# Side-chain substitutions in a minibinder against a recombinase family protein

The target is a recombinase family protein.

Target sequence: MTSALELPRLLASRVRAPGRRNAELRALREAFRRTVVEDITGPVVAALYVLVRPGQDPAPRLAGARAAAGRAGYTVAEVLVEDAWTEDPALRPRLAYALTLMQQRGIHGLVAVSRTDISCHDGLYEAELRRLRGAGGFLYLAHDEVHS

Starting binder sequence: SEEELVRLAMNLFREIMKMVAEGKGEVTALLTAEQMRMFRENIADMYELLKELLKNGFPPSTKVKIGILIEPDRVDVYVSVDGAEHKLVVREQ

Predicted starting complex, target first:
């Protein structure tokens, strides 16, 4: 049976151009952030949002997100630790709460460590970026989609 | 290249299968700087490749879930097999 030596080639044929979507998603996320921030004349207010497994210490991820918020000049009003690891981010209670805060103008955006706090799935990630924008907010990352 | 990415995914898949077979809750895998950059820059493709490999690495009735978190100094790959939790900590050499 010689097909086992061809498995890498077969899987490779299923991979779309590696990294292509990352640049597009980064551009979309940054465009949304710029649009939201340019309309704010006072402090830009954010929540930290990090995803953890149950029992995982959130402190290292929160420190990274907080440092990123500080470098961007954002005021941190909320700290949200998500331990509901649903594949679809739309099913996560802390993310749903964050959207509510955005709609009520309690925050202007979220600061996370990387896209992996939201989704590794390109389609679900883009959908969540658009949901955040629709609520009037943005997503900012300590480590972007291209230079993680 | 696509083939390099798939070979990286297959290498990590073999590490995960060994960890699961040995009943270990956490194992560390070491990558070169270039392999780590490739993993981090192609996280979505790596997620889909690992998900596909893991789906096919167990009987159809087995419930397998995967999650990935990028940290500044590592990438954590979480795998659940019928509720048993495993973590592959991927670090640079």
């Amino acid at each position: 049976m010689t097909s086992a030596l061809e498995l890498p080639r077969l899987l490779a044929s299923r991979v779309r151009a590696p990294g292509r979507r990352n640049a597009e998603l980064r551009a979309l996320r940054e465009a949304f952030r710029r649009t939201v921030v340019e309309d704010i004349t006072g402090p830009v207010v954010a929540a930290l949002y990090v995803l953890v497994r149950p029992g995982q210490d959130p402190a290292p991820r929160l420190a990274g997100a907080r440092a990123a918020a500080g470098r961007a000049g954002y005021t941190v009003a909320e700290v949200l630790v998500e331990d509901a690891w649903t594949e679809d981010p739309a099913l996560r209670p802390r993310l749903a709460y964050a959207l509510t805060l955005m709609q009520q103008r309690g925050i202007h955006g979220l600061v996370a460590v990387s896209r992996t706090d939201i989704s590794c799935h390109d389609g679900l990630y883009e959908a969540e970026l658009r949901r955040l924008r629709g609520a009037g907010g943005f997503l900012y990352l300590a480590h972007d989609e291209v230079h993680s | 290249s696509e083939e390099e990415l798939v070979r990286l995914a297959m290498n990590l898949f073999r590490e995960i299968m060994k960890m699961v077979a040995e009943g270990k809750g956490e194992v560390t895998a070491l990558l070169t700087a270039e392999q780590m950059r490739m993993f981090r820059e192609n996280i979505a493709d790596m997620y889909e490749l690992l998900k596909e490999l893991l789906k096919n690495g167990f009987p159809p009735s087995t419930k397998v879930k995967i999650g990935i978190l990028i940290e500044p100094d590592r990438v954590d790959v979480y795998v659940s097999v019928d509720g048993a939790e495993h973590k592959l900590v991927v670090r640079e050499q």

All structures and binding outcomes here are computed predictions, not measurements.

## Variant 1: Glu48Thr

Glu48, in the binder's third helix, only grazes target His121. Replacing it with threonine leaves computed binding about the same, so the starting sequence remains the working design.

Thr48 makes no lasting contact, and binder Met10 loses its packing against target Pro8. The glutamate probably contributes too little here to be missed.

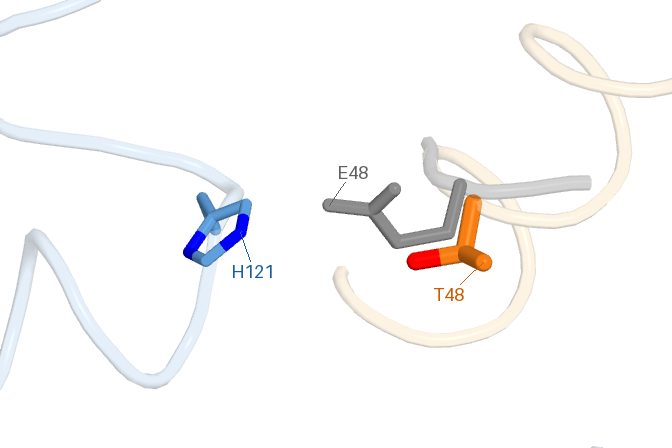
Glu48Thr beside target His121, with the old side chain in gray, the new one in orange and target residues in blue. Dashes in these pictures mark polar contacts in a single prediction; some don't hold up in repeat predictions, and the text doesn't count them.

## Variant 2: Leu69Gln

Leu69, on the binder's second strand, lies against target Leu51, Arg61, Trp85 and Thr116. With glutamine here, predicted affinity hardly moves, and leucine stays.

Gln69 still touches target Arg61 and Trp85, and it hydrogen bonds to target Gln56 and the Leu51 backbone. Binder Tyr78 loses its own bond to Gln56. The new polar contacts may simply offset what is given up.

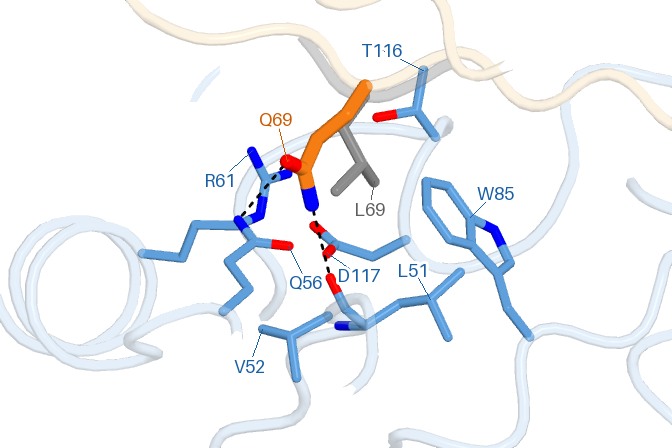
Leu69Gln among target residues including Leu51, Gln56, Arg61, Trp85 and Thr116.

## Variant 3: Glu3Ser

In the binder's first helix, Glu3 brushes target Arg9 and Ala12. The serine variant is about as likely to bind, by the model, and is set aside.

Ser3 has no stable partner, and binder Val6 and Met10 both lose contact with target Pro8. This suggests that packing on that proline matters little.

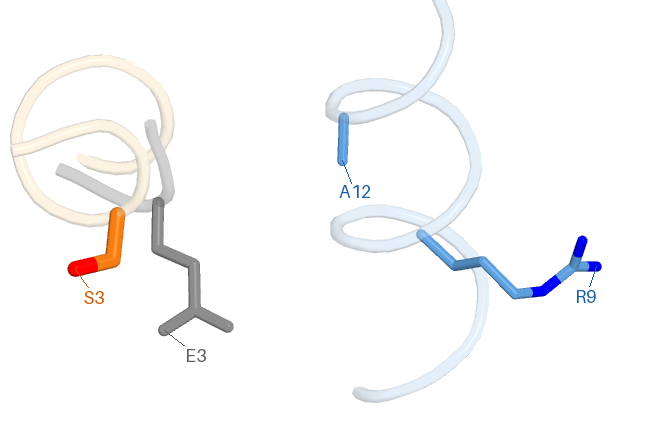
Glu3Ser with target Arg9 and Ala12.

## Variant 4: Met10Tyr

Further along the same helix, binder Met10 rests on target Pro8. Tyrosine is roughly equivalent by the score, so methionine remains.

The aromatic ring packs against target Leu7 instead, apparently trading one nonpolar contact for another of similar value.

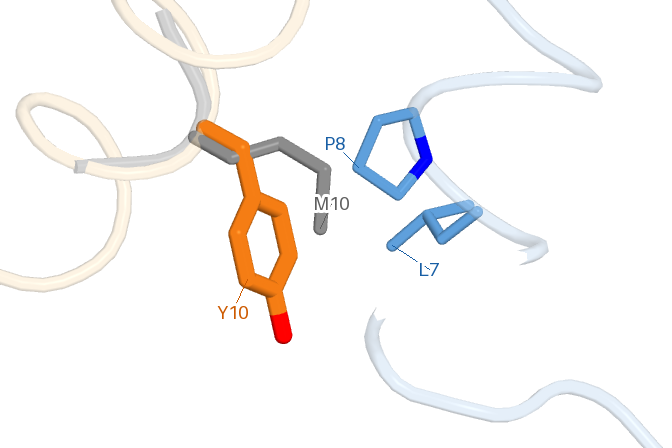
Met10Tyr with target Leu7 and Pro8.

## Variant 5: Glu85Arg

Glu85, on the binder's fourth strand, forms a salt bridge with target Arg53, and arginine reverses its charge. Computed binding is essentially unchanged, and the working design keeps glutamate.

Arg85 puts a positive charge near target Arg53 but also packs against target Pro54. Either that packing compensates or the salt bridge is worth little, as is common for ion pairs exposed to water.

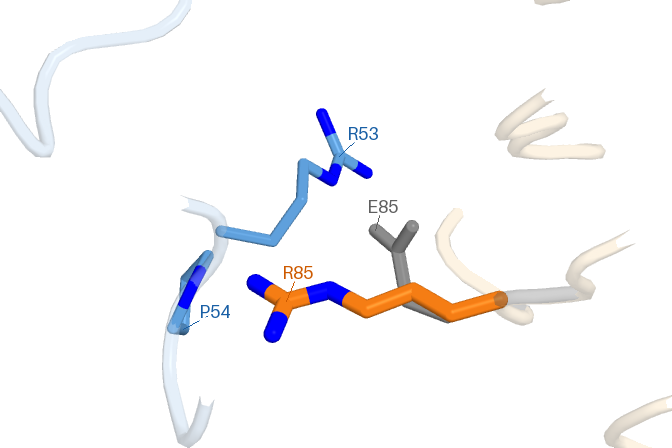
Glu85Arg with target Arg53 and Pro54.

## Variant 6: Ile68Leu

Ile68, on the binder's second strand, makes only glancing contact with target Trp85, Thr116 and Cys120. Its isomer leucine leaves predicted affinity level and is not adopted.

Leu68 does settle against target Cys120, but moving the side chain's branch point seems to change too little to matter.

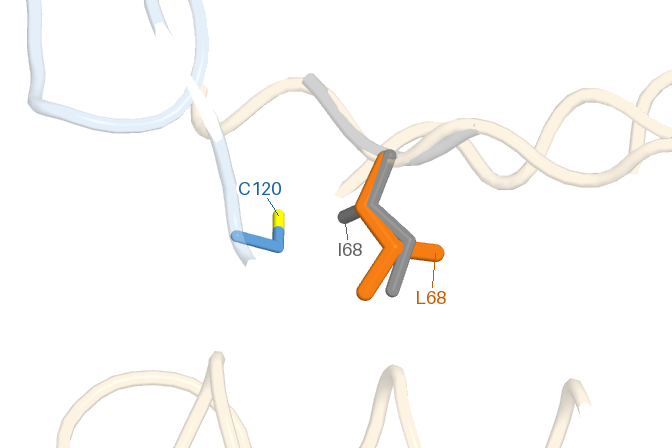
Ile68Leu with target Cys120.

## Variant 7: Tyr78Thr

On the binder's third strand, Tyr78 lies against target Arg53 and Trp85 and hydrogen bonds to target Gln56. The model finds the threonine variant about equally likely to bind, so tyrosine stays.

Thr78 still touches Arg53 and Trp85, although the Gln56 bond disappears and binder Leu69 loses contact with Trp85. Neither the ring nor its hydrogen bond appears essential.

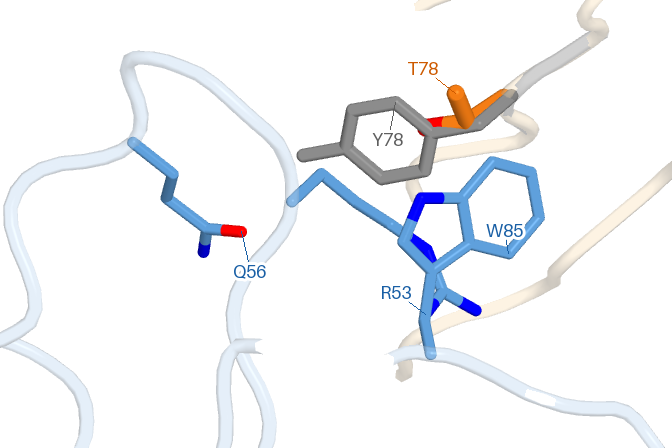
Tyr78Thr with target Arg53, Gln56 and Trp85.

## Variant 8: Ala44Gly

Ala44, in the binder's third helix, lightly touches target Arg115, Cys120 and Asp122. Glycine removes its methyl group. Computed binding goes up, and this variant becomes the working design.

Gly44 has the same faint contacts, but its neighbors change. Binder Tyr47 gains a hydrogen bond to target Glu87 and packing against target His121. Meanwhile, binder Asp45 comes near the like charge of target Asp122, and binder Tyr78 loses its bond to target Gln56. Glycine usually destabilizes a helix, but here it may let the helix sit closer to the target.

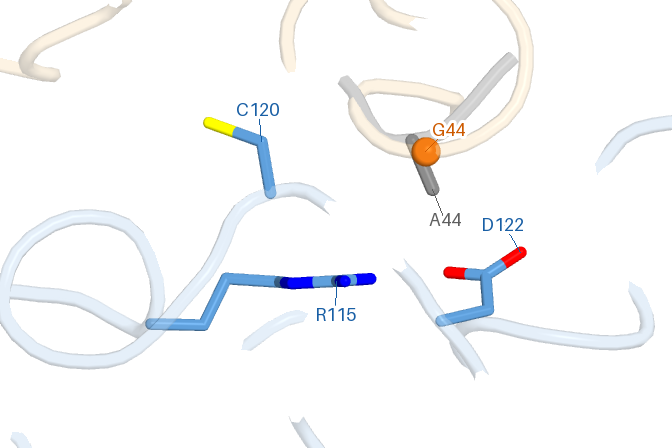
Ala44Gly with target Arg115, Cys120 and Asp122.

## Variant 9: Glu41Asn

Glu41, in the binder's second helix, hydrogen bonds through its backbone to target Asn22. With the shorter, neutral asparagine, predicted affinity increases, and the substitution joins Ala44Gly in the working design.

Asn41 keeps that bond, packs against target His147 and hydrogen bonds to the His147 backbone. An amide can donate hydrogen bonds as well as accept them, which may suit this target loop better than a carboxylate does.

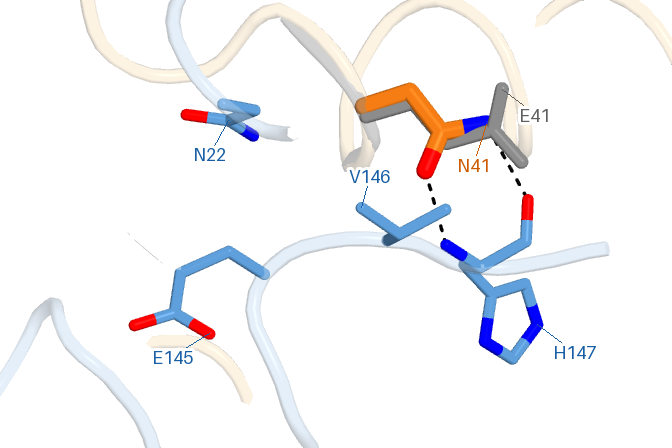
Glu41Asn with target Asn22, Glu145, Val146 and His147.

## Variant 10: Ile68Met

In the current working design, binder Ile68 packs against target Cys120. The methionine variant is superior by the score and is carried forward.

Met68 touches the same cysteine, so the contacts alone do not explain the gain. A flexible, unbranched chain may fit better than isoleucine or leucine, although leucine was tested in an earlier background.

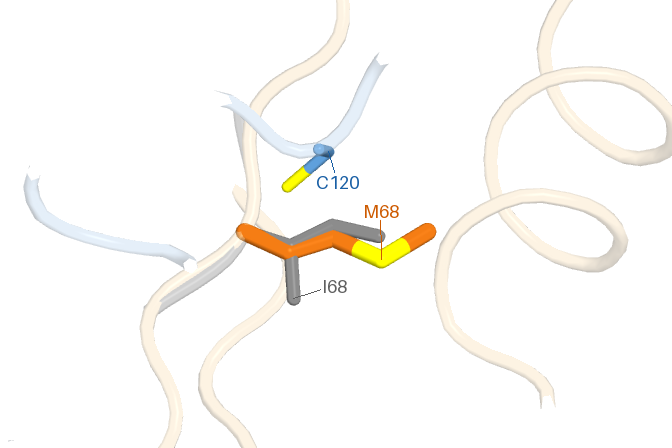
Ile68Met with target Cys120.

## Variant 11: Ile70His

Ile70, on the binder's second strand, hydrogen bonds through its backbone to target Arg61 and Thr116 and lies against target Ser114 and Thr116. Histidine makes the design less likely to bind, by the model, and is rejected.

His70 preserves these contacts, but binder Pro72 no longer packs against target His143. The rigid ring may shift the neighboring chain while adding no bond in return.

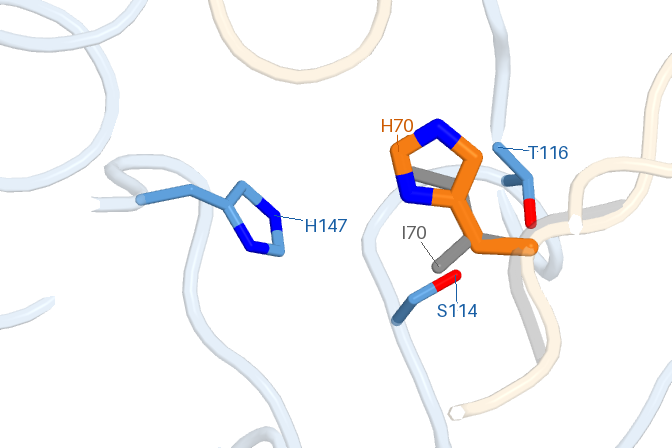
Ile70His with target Ser114, Thr116 and His147.

## Variant 12: Ile70Glu

Glutamate now replaces the same binder isoleucine, which sits against target Ser114 and Thr116. Computed binding rises, and Glu70 enters the working design.

It retains the packing and the backbone bonds to target Arg61 and Thr116, and adds a hydrogen bond to Ser114. The likely advantage is a flexible acceptor that reaches the serine. Polarity alone seems insufficient, since histidine does not make this bond.

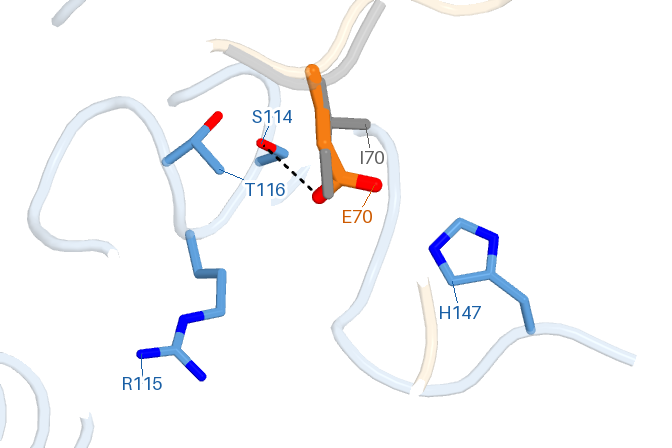
Ile70Glu with target Ser114, Arg115, Thr116 and His147.

## Variant 13: Asn41His

Binder Asn41 bonds to target Asn22 and to the backbone of target His147, against which it also packs. Predicted affinity decreases with histidine, so asparagine is retained.

His41 keeps the Asn22 bond but transfers its other contacts to target Val146. Elsewhere, binder Met10 gains packing against target Leu7, and binder Glu70 gains a hydrogen bond to His147, without making up the difference. Of the residues tried at position 41, only asparagine engages His147, which may explain its advantage.

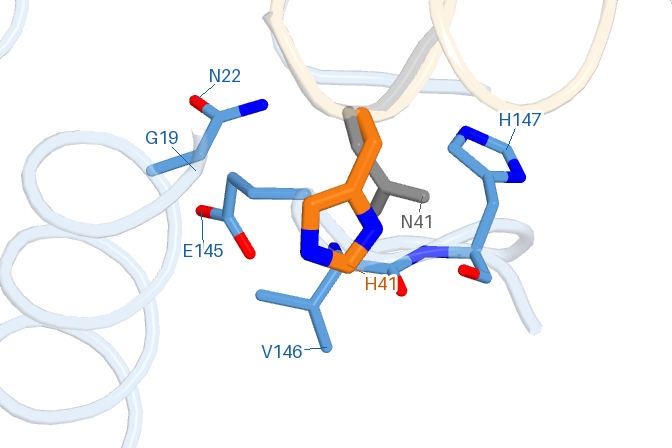
Asn41His with target Gly19, Asn22, Glu145, Val146 and His147.

## Variant 14: Glu3Tyr

Binder Glu3 forms a salt bridge with target Arg9 in the present working design. Substituting tyrosine makes no appreciable difference to computed binding, and glutamate stays.

Tyr3 gives up the salt bridge and merely skims target Ala12. Together with the serine variant, this suggests that position 3 contributes little.

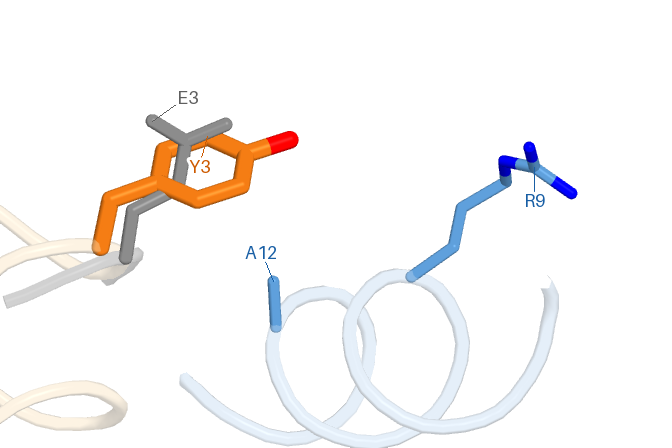
Glu3Tyr with target Arg9 and Ala12.

## Variant 15: Asn42Asp

Asn42, in the loop between the binder's second and third helices, rests on target Pro18 and hydrogen bonds to the backbone of target Gly19. Aspartate is comparable by the score, leaving the working design as it is.

Asp42 keeps these contacts, and binder Glu70 gains a hydrogen bond to target His147. The shape that asparagine and aspartate share probably matters more here than charge.

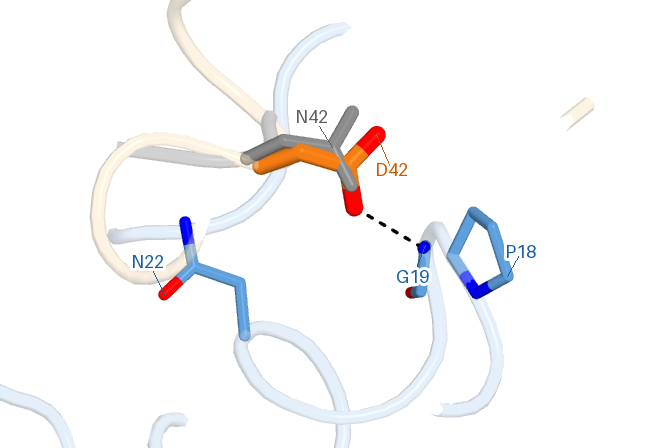
Asn42Asp with target Pro18, Gly19 and Asn22.

## The final design

The best design overall carries Glu41Asn + Ala44Gly + Ile68Met + Ile70Glu. Its predicted affinity is far higher than that of the starting binder, and its interface is modelled with confidence.

Final sequence: SEEELVRLAMNLFREIMKMVAEGKGEVTALLTAEQMRMFRNNIGDMYELLKELLKNGFPPSTKVKIGMLEEPDRVDVYVSVDGAEHKLVVREQ

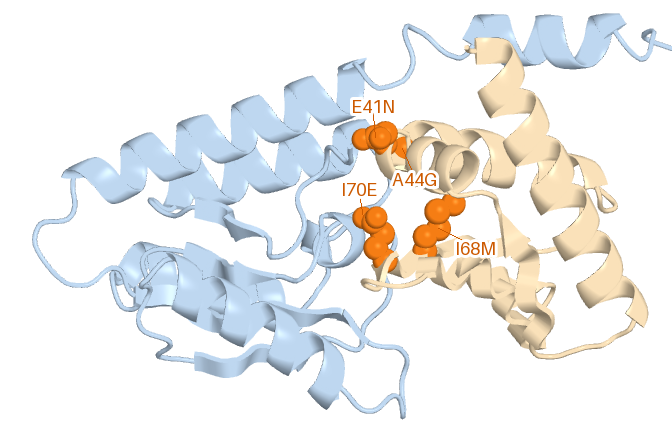
The final complex, with the target in pale blue, the binder in pale orange and the side chains that differ from the start as orange spheres.

## What this target wants from a binder

The predictions favor polar side chains that reach particular partners in the target's loops: asparagine at binder position 41 for target His147, and glutamate at 70 for target Ser114. They also favor glycine at 44, which may help binder Tyr47 meet target Glu87 and His121, and methionine at 68 against target Cys120.

Around these positions, binder Leu5, Val6, Leu49 and Leu53 cover the nonpolar patch formed by target Leu11 and Val15. Binder Lys51, Glu52 and Glu71 form salt bridges with target Glu87, Arg14 and Arg61, respectively. None of these binder residues is varied, so their importance is inferred from the modelled structure alone.

Binder positions 3, 10, 42, 48, 69, 78 and 85 tolerate the substitutions tried, so a contact gained or lost need not change computed binding. The predictions argue against histidine at 41 or 70, where the ring preserves the binder's backbone hydrogen bonds but appears to displace nearby contacts with target His147 or His143.